A binder at this site has to cover a patch of leucine and isoleucine side chains while accommodating the acids, hydroxyls and backbone groups around it. Burying nonpolar surface generally helps a complex form, but polar groups that lose their water need new partners. The target is ATP phosphoribosyltransferase from the Bacteroidota/Chlorobiota group, possibly just one domain of it, and the binder is a 117-residue nanobody.

Target sequence: MSQLRIAIQKSGRLQEDSLKLLKESGLQFSNGRDQLKAQVGNLPIELLFLRDDDIPQYVEDRVADIGIVGEKRVG

Starting nanobody: QVQLQESGGGLVQAGGSLRLSCAASGSSISGDLVGWYRQAPGKQRELVAVIISNGTPYADSVKGRFTISRDNAKNTVYLQMDSLRPEDTAVYYCNALDTTYGRGSYWGQGTQVTVSS

The predicted pose of the binder on its target:
Amino acid sequence: MSQLRIAIQKSGRLQEDSLKLLKESGLQFSNGRDQLKAQVGNLPIELLFLRDDDIPQYVEDRVADIGIVGEKRVG
Amino acid sequence: QVQLQESGGGLVQAGGSLRLSCAASGSSISGDLVGWYRQAPGKQRELVAVIISNGTPYADSVKGRFTISRDNAKNTVYLQMDSLRPEDTAVYYCNALDTTYGRGSYWGQGTQVTVSS
Repeated sequence: MSQLRIAIQKSGRLQEDSLKLLKESGLQFSNGRDQLKAQVGNLPIELLFLRDDDIPQYVEDRVADIGIVGEKRVG
Repeated sequence: QVQLQESGGGLVQAGGSLRLSCAASGSSISGDLVGWYRQAPGKQRELVAVIISNGTPYADSVKGRFTISRDNAKNTVYLQMDSLRPEDTAVYYCNALDTTYGRGSYWGQGTQVTVSS
């Protein structure tokens, strides 16, 4: 079964914002202090905690399926 | 702001089918992470299926029976539920998260699905 991988920033305020948004969407996961990855509920969904610089490359290489940006405000 | 409205619930016999709709207004949800959740009485709400641009993961309990899909022209996400079982009885909710801009998430009001044996 394929695993859906969602990339988010691994630390800082931007990570906090992204985790808050995911939790508000009802996704259940533990955000550990080691923050390499987290499993979401019972679905084949995994969060990957990456440096900002790595997220676009991981998505382009299809190692992550989508990146979440928690601070962009584009009107 | 985005407003979501679920529809398509009802009473159906075991083995039957229903298609739920999550229609959005106010803004496009075509780039959003959209999930279907369900909550049976006395139970915790559980995530059933998710659709994003690159995939449609399902919970093991519904895999092969439920299909999530999106029609961007209608700004609507669907949950096709086949081979329904009494344990699928619940209020079904949709949620949309704007992953591109981080503007938050939105819940619908829910639609009741009741599967009789």

Every structure and every effect on binding described here comes from computation, not from measurement. Residues are numbered sequentially along each chain, not by an antibody scheme. All replacements are in the binder, and each step is compared with the working design, the best one so far.

In the starting model, the binder's CDR2 lies against target strand residues L4, I45 and I66. Its CDR3 reaches target L21 and S25 on a helix, along with I66 and I68, while framework Y37 and W107 hydrogen-bond to that helix's backbone.

Q: What does N95L do in CDR3?

A: It scores below the working design and is dropped. The asparagine rests against target S25 and hydrogen-bonds to it. Leucine is similar in size but cannot make that bond, a possible explanation, although the variant's placement is too uncertain to inspect.

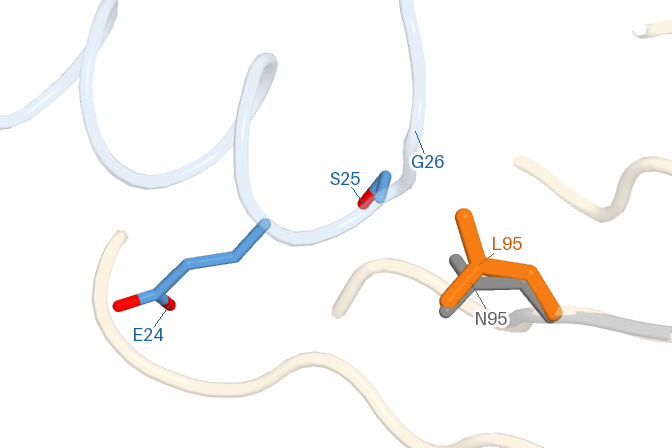
N95L laid onto the earlier pose near target E24, S25 and G26, with the old side chain gray, the new one orange and target residues blue, as in all close-ups. Here and below, any dashes link polar atoms that lie close in one sampled model; a bond that most other predictions lack is treated as absent in the text.

Q: How does Y101S, further along CDR3, compare?

A: The modelled interaction is essentially unchanged, so tyrosine stays. It only grazes target V69, and serine only grazes G70 and K72. The ring apparently contributes little in this pose.

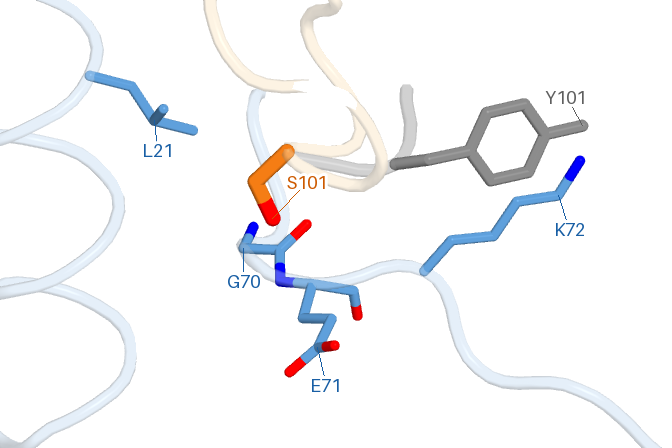
Y101S near target L21, G70, E71 and K72, with the old binder laid onto the new pose.

Q: What follows from L97F in CDR3?

A: This replacement is predicted to destabilize the complex and is not kept. Leucine sits against target L21 and S25. A broad, rigid ring may fit poorly beside the helix, but no reliable pose emerges to check this.

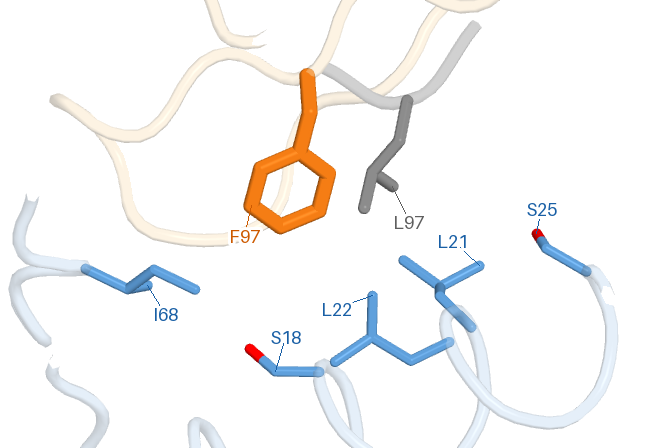
L97F with target S18, L21, L22, S25 and I68.

Q: What is the effect of N95Y?

A: It is computed to be unfavorable, and asparagine remains. Tyrosine can hydrogen-bond, but its hydroxyl lies far beyond the reach of the amide that meets target S25. Crowding is plausible, though the model cannot place this variant with confidence.

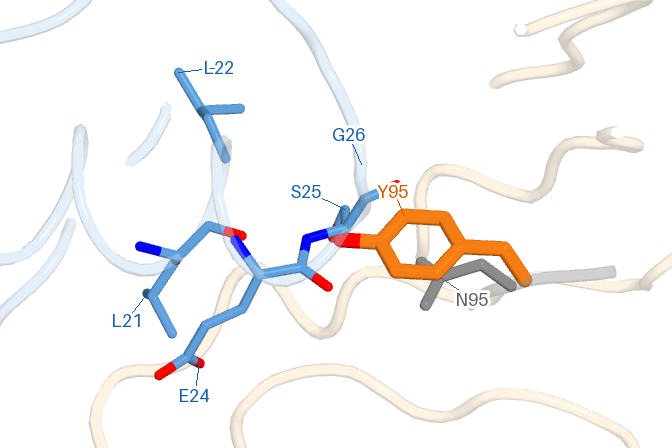
N95Y laid onto the earlier pose beside target L21, L22, E24, S25 and G26.

Q: How does L97V fare?

A: The modelled interaction gets weaker, so leucine is retained. Valine is shorter and branches next to the backbone, and it may fall short of target L21 and S25. That remains an inference, since its pose is uncertain too.

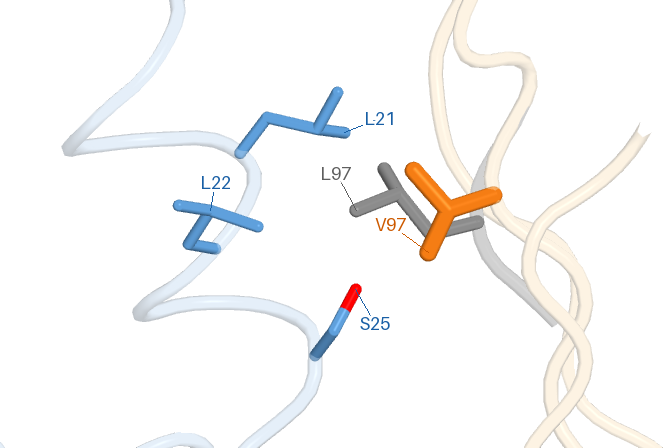
L97V with target L21, L22 and S25.

Q: What happens with G55R in CDR2?

A: It is predicted to stabilize the complex and enters the working design. Glycine hardly meets target L4. Arginine lies against L4, forms a salt bridge with D65, and hydrogen-bonds to S2 and the backbone of Q3. Its nonpolar stem and charged tip seem well matched to a leucine bordered by polar groups. The gain comes even though binder N54 stops packing against D65 and binder N95 loses its bond to S25.

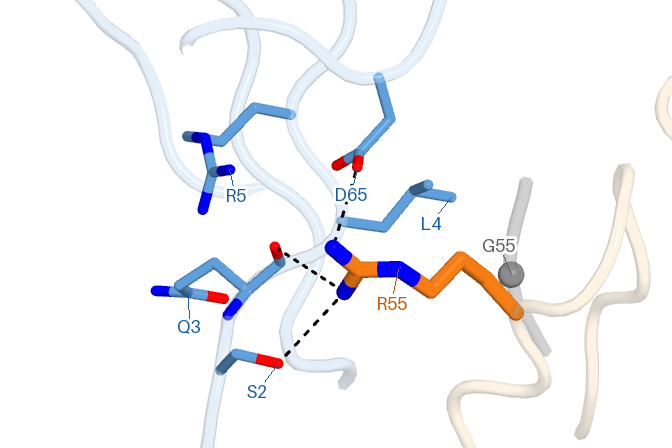
G55R with target S2, Q3, L4, R5 and D65.

Q: What about S53A, also in CDR2?

A: It scores about level with the working design and is set aside. Neither serine nor alanine keeps a consistent contact with the target, so the hydroxyl has no evident interface role here.

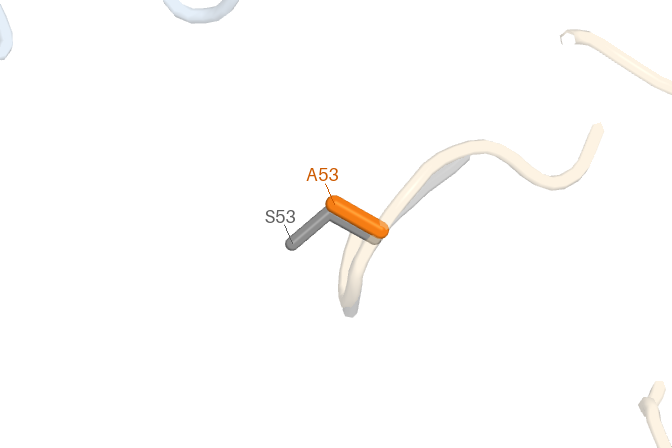
S53A, with no target residue close enough to draw.

Q: What does R103A do in CDR3?

A: The predicted stability hardly moves, and arginine stays. It only brushes target R73, while alanine makes no lasting contact. Like charges can repel, but removing this one brings no clear benefit.

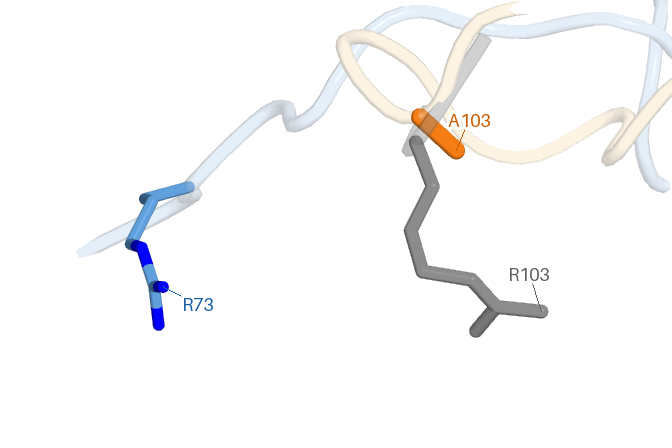
R103A with target R73.

Q: And R103G at the same position?

A: The modelled interaction gets stronger, and glycine is carried forward. The glancing contact with target R73 gives way to an equally faint one with L21. Elsewhere, binder Y101 settles onto V69, while Y37 stops packing against S25. Since alanine also removes the charge without helping, glycine's backbone freedom is the likelier cause, perhaps letting CDR3 sit differently.

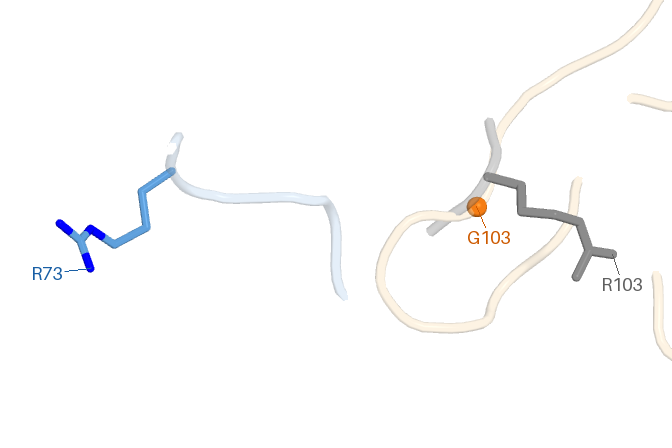
R103G with target R73.

Q: What is the result of R55G in this background?

A: It scores far below the working design, so arginine is kept. Glycine gives up the salt bridge with target D65, the packing on L4 and the bonds to the backbone of S2 and Q3. Binder N54 regains its packing on D65, while Y101 slips off V69. The reversal supports arginine as a major contributor.

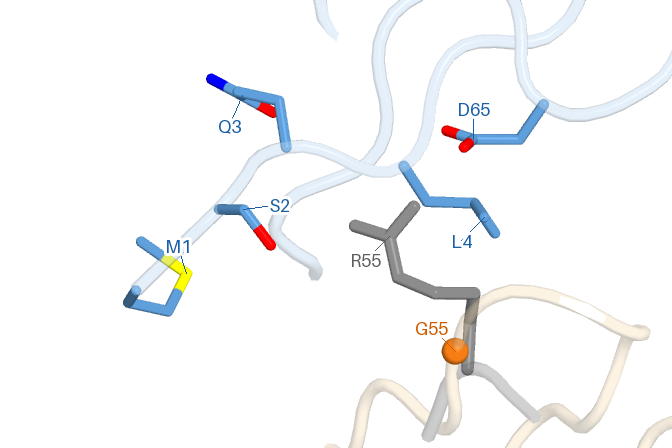
R55G with target M1, S2, Q3, L4 and D65.

Q: How does S53A fare with G103 present?

A: It is computed to be roughly neutral, and serine stays. Neither side chain holds a steady contact with the target. Binder T99 gains packing on target I66 as Y101 loses it on V69, with no net effect apparent.

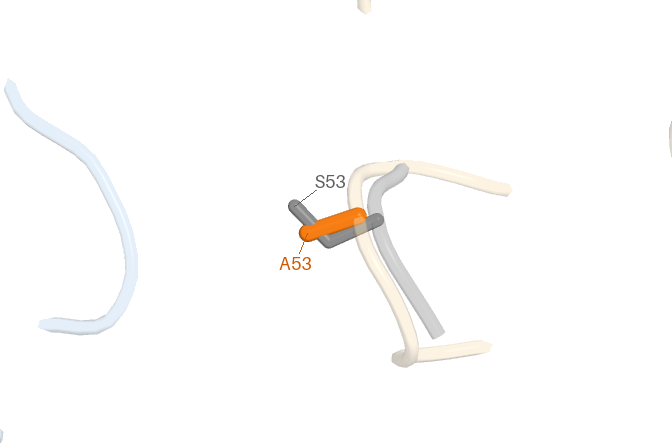
S53A in this background, with no target residue in drawing range.

Q: What comes of S105R in CDR3?

A: It is predicted to destabilize the complex severely and is discarded. Serine nestles against target E24 and S25, hydrogen-bonding to S25 and to the backbone of E24. Arginine might seem a natural partner for that glutamate, yet it forms no stable contact. The spot appears to suit a short polar group held close to the helix.

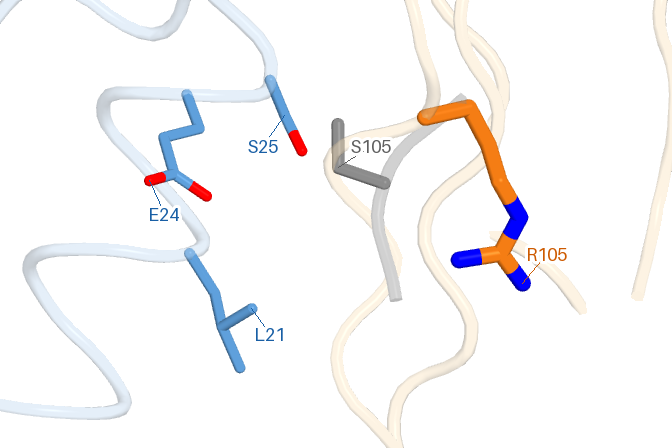
S105R with target L21, E24 and S25.

Q: What does Y101F change?

A: The modelled interaction stays about the same, and tyrosine is retained. Both rings lie against target V69 and E71, which suggests that the hydroxyl adds little.

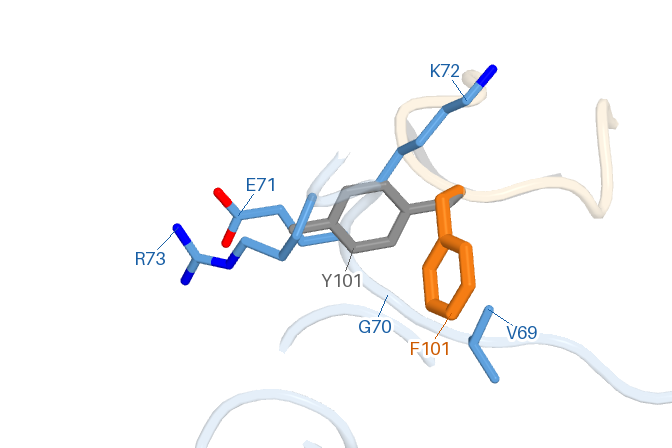
Y101F with target V69, G70, E71, K72 and R73.

Q: What happens when I52A and Y58S in CDR2 are combined with Y101P in CDR3?

A: Together they score above the working design, and all three are adopted. Alanine keeps isoleucine's contact with target L4 but not with I66. Position 58 remains marginal, skimming L43 and P44, and proline keeps the contact with V69 but not E71.

Elsewhere, binder L33 gains packing on target I6, T99 on I66 and R55 on D65, while R55 loses its bond to the S2 backbone and S105 its packing on S25. Smaller side chains may let their neighbors move in, but this step alone cannot credit any one replacement.

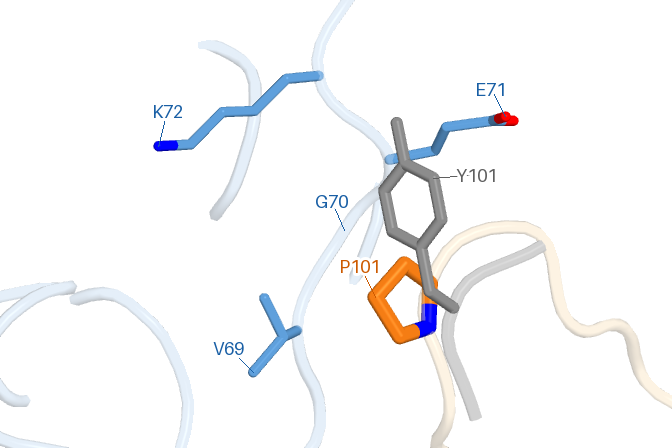
Y101P, one of the three replacements, with target V69, G70, E71 and K72.

Q: What does A52I do on its own?

A: It is computed to be unfavorable, so alanine stays. Isoleucine touches target I66 as well as L4, but binder L33 loses I6 and T99 loses I66. Its bulk probably keeps these neighbors off the strands. This suggests that alanine contributes to the preceding gain, while the roles of S58 and P101 stay unresolved.

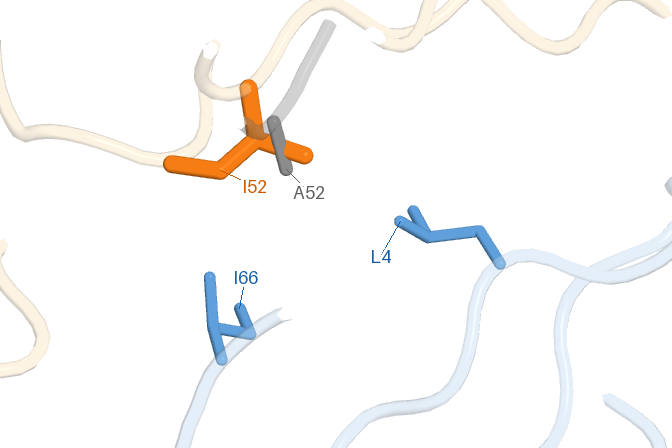
A52I with target L4 and I66.

Q: How does L97M compare?

A: The modelled interaction gets stronger, and methionine joins the working design. Leucine at this stage packs only against target L21, whereas methionine reaches L21, L22 and S25. Binder S105 also regains its packing on S25, though N95's intermittent bond to that serine is lost again. A long, flexible, unbranched chain may follow the helix surface in a way that valine and phenylalanine, tried in an earlier background, cannot.

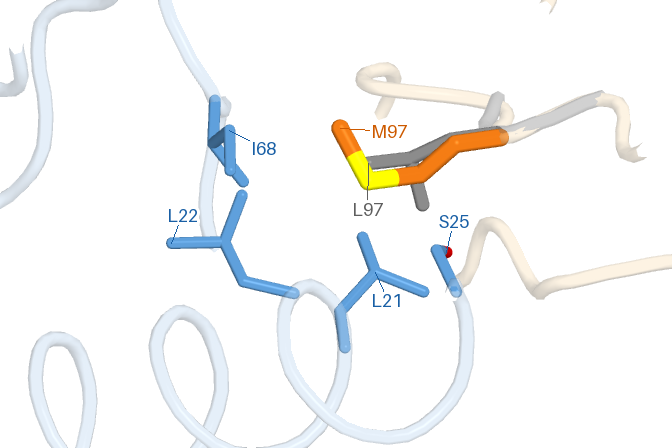
L97M with target L21, L22, S25 and I68.

Q: What is the effect of N95Q?

A: The variant scores far below the working design and is rejected. Glutamine makes a hydrogen bond to target S25, where asparagine now only packs. However, binder M97 loses S25, Y37 loses G26, and T99 loses its backbone bond to V69. New packing of Y37 on S25 and A52 on I66 does not compensate. The longer side chain may displace CDR3, and with leucine and tyrosine also scoring lower, asparagine's compact shape seems to matter more than the bond.

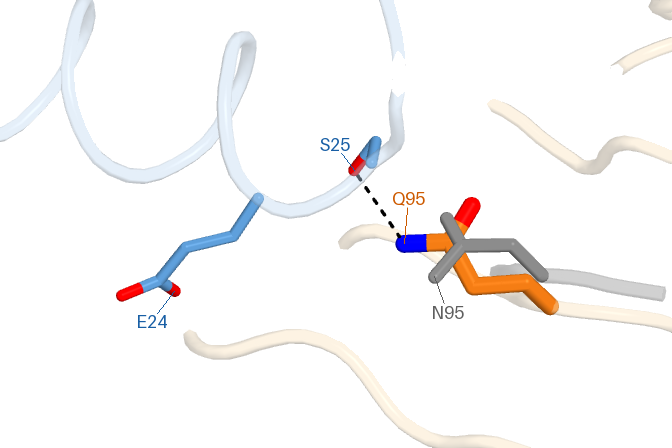
N95Q with target E24 and S25.

Q: What does L33G do in CDR1?

A: It is predicted to destabilize the complex, and leucine is kept. Leucine rests on target I6, which glycine cannot reach. Binder A52 picks up I66 as T99 loses it. The likely cost is leaving a nonpolar strand residue uncovered.

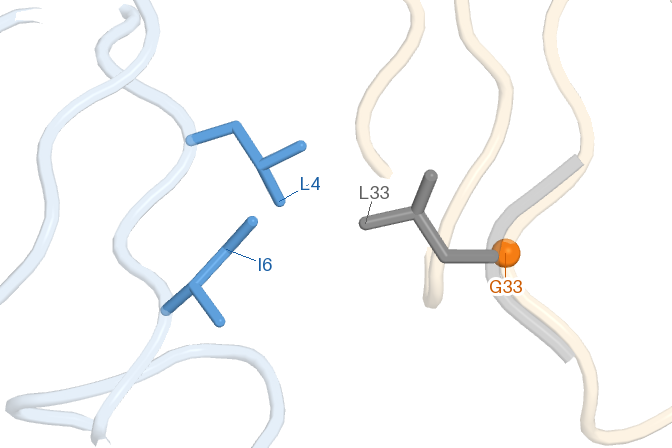
L33G with target L4 and I6.

The best design overall carries I52A, G55R, Y58S, L97M, Y101P and R103G. It scores far above the starting nanobody and its interface is predicted with confidence, though whether it really binds is unknown.

Final sequence: QVQLQESGGGLVQAGGSLRLSCAASGSSISGDLVGWYRQAPGKQRELVAVIASNRTPSADSVKGRFTISRDNAKNTVYLQMDSLRPEDTAVYYCNAMDTTPGGGSYWGQGTQVTVSS

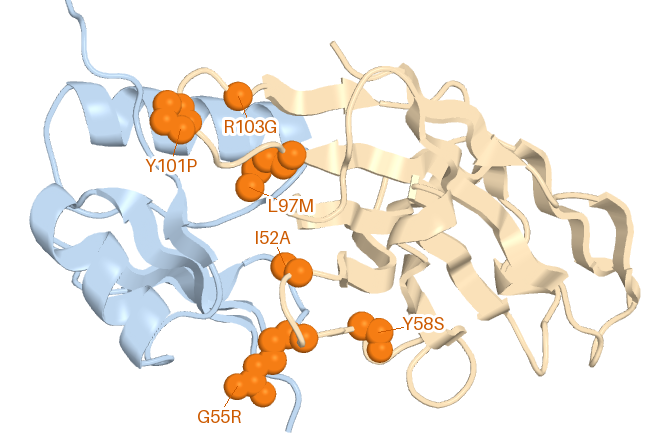
The final complex, with the target pale blue, the binder pale orange and side chains that differ from the start as orange spheres.

Over the target's strands, the predictions favor nonpolar cover that fits together: binder L33 on target I6, a small A52 on L4, and T99 on I66 and I68, with its backbone bonded to V69. Binder L47, V50 and P57 cover target L43, I45 and L4, but were never varied. At the edge of this patch, they strongly favor arginine at binder position 55, lying across target L4 and pairing with D65, even with target R5 nearby.

Along the helix, they favor a flexible methionine at binder position 97 against target L21, L22 and S25, with compact polar residues, N95 and S105, close to S25. Framework Y37 and W107 add bonds to the helix backbone. Glycine is preferred at binder position 103, while positions 53 and 101 appear tolerant of the residues tried.

The predictions argue against longer or nonpolar side chains at binder position 95, arginine at 105, valine or phenylalanine at 97, isoleucine at 52, and glycine at 33 or 55. On this target, a new contact is expected to help only if it does not cost the neighboring residues too much of their own fit.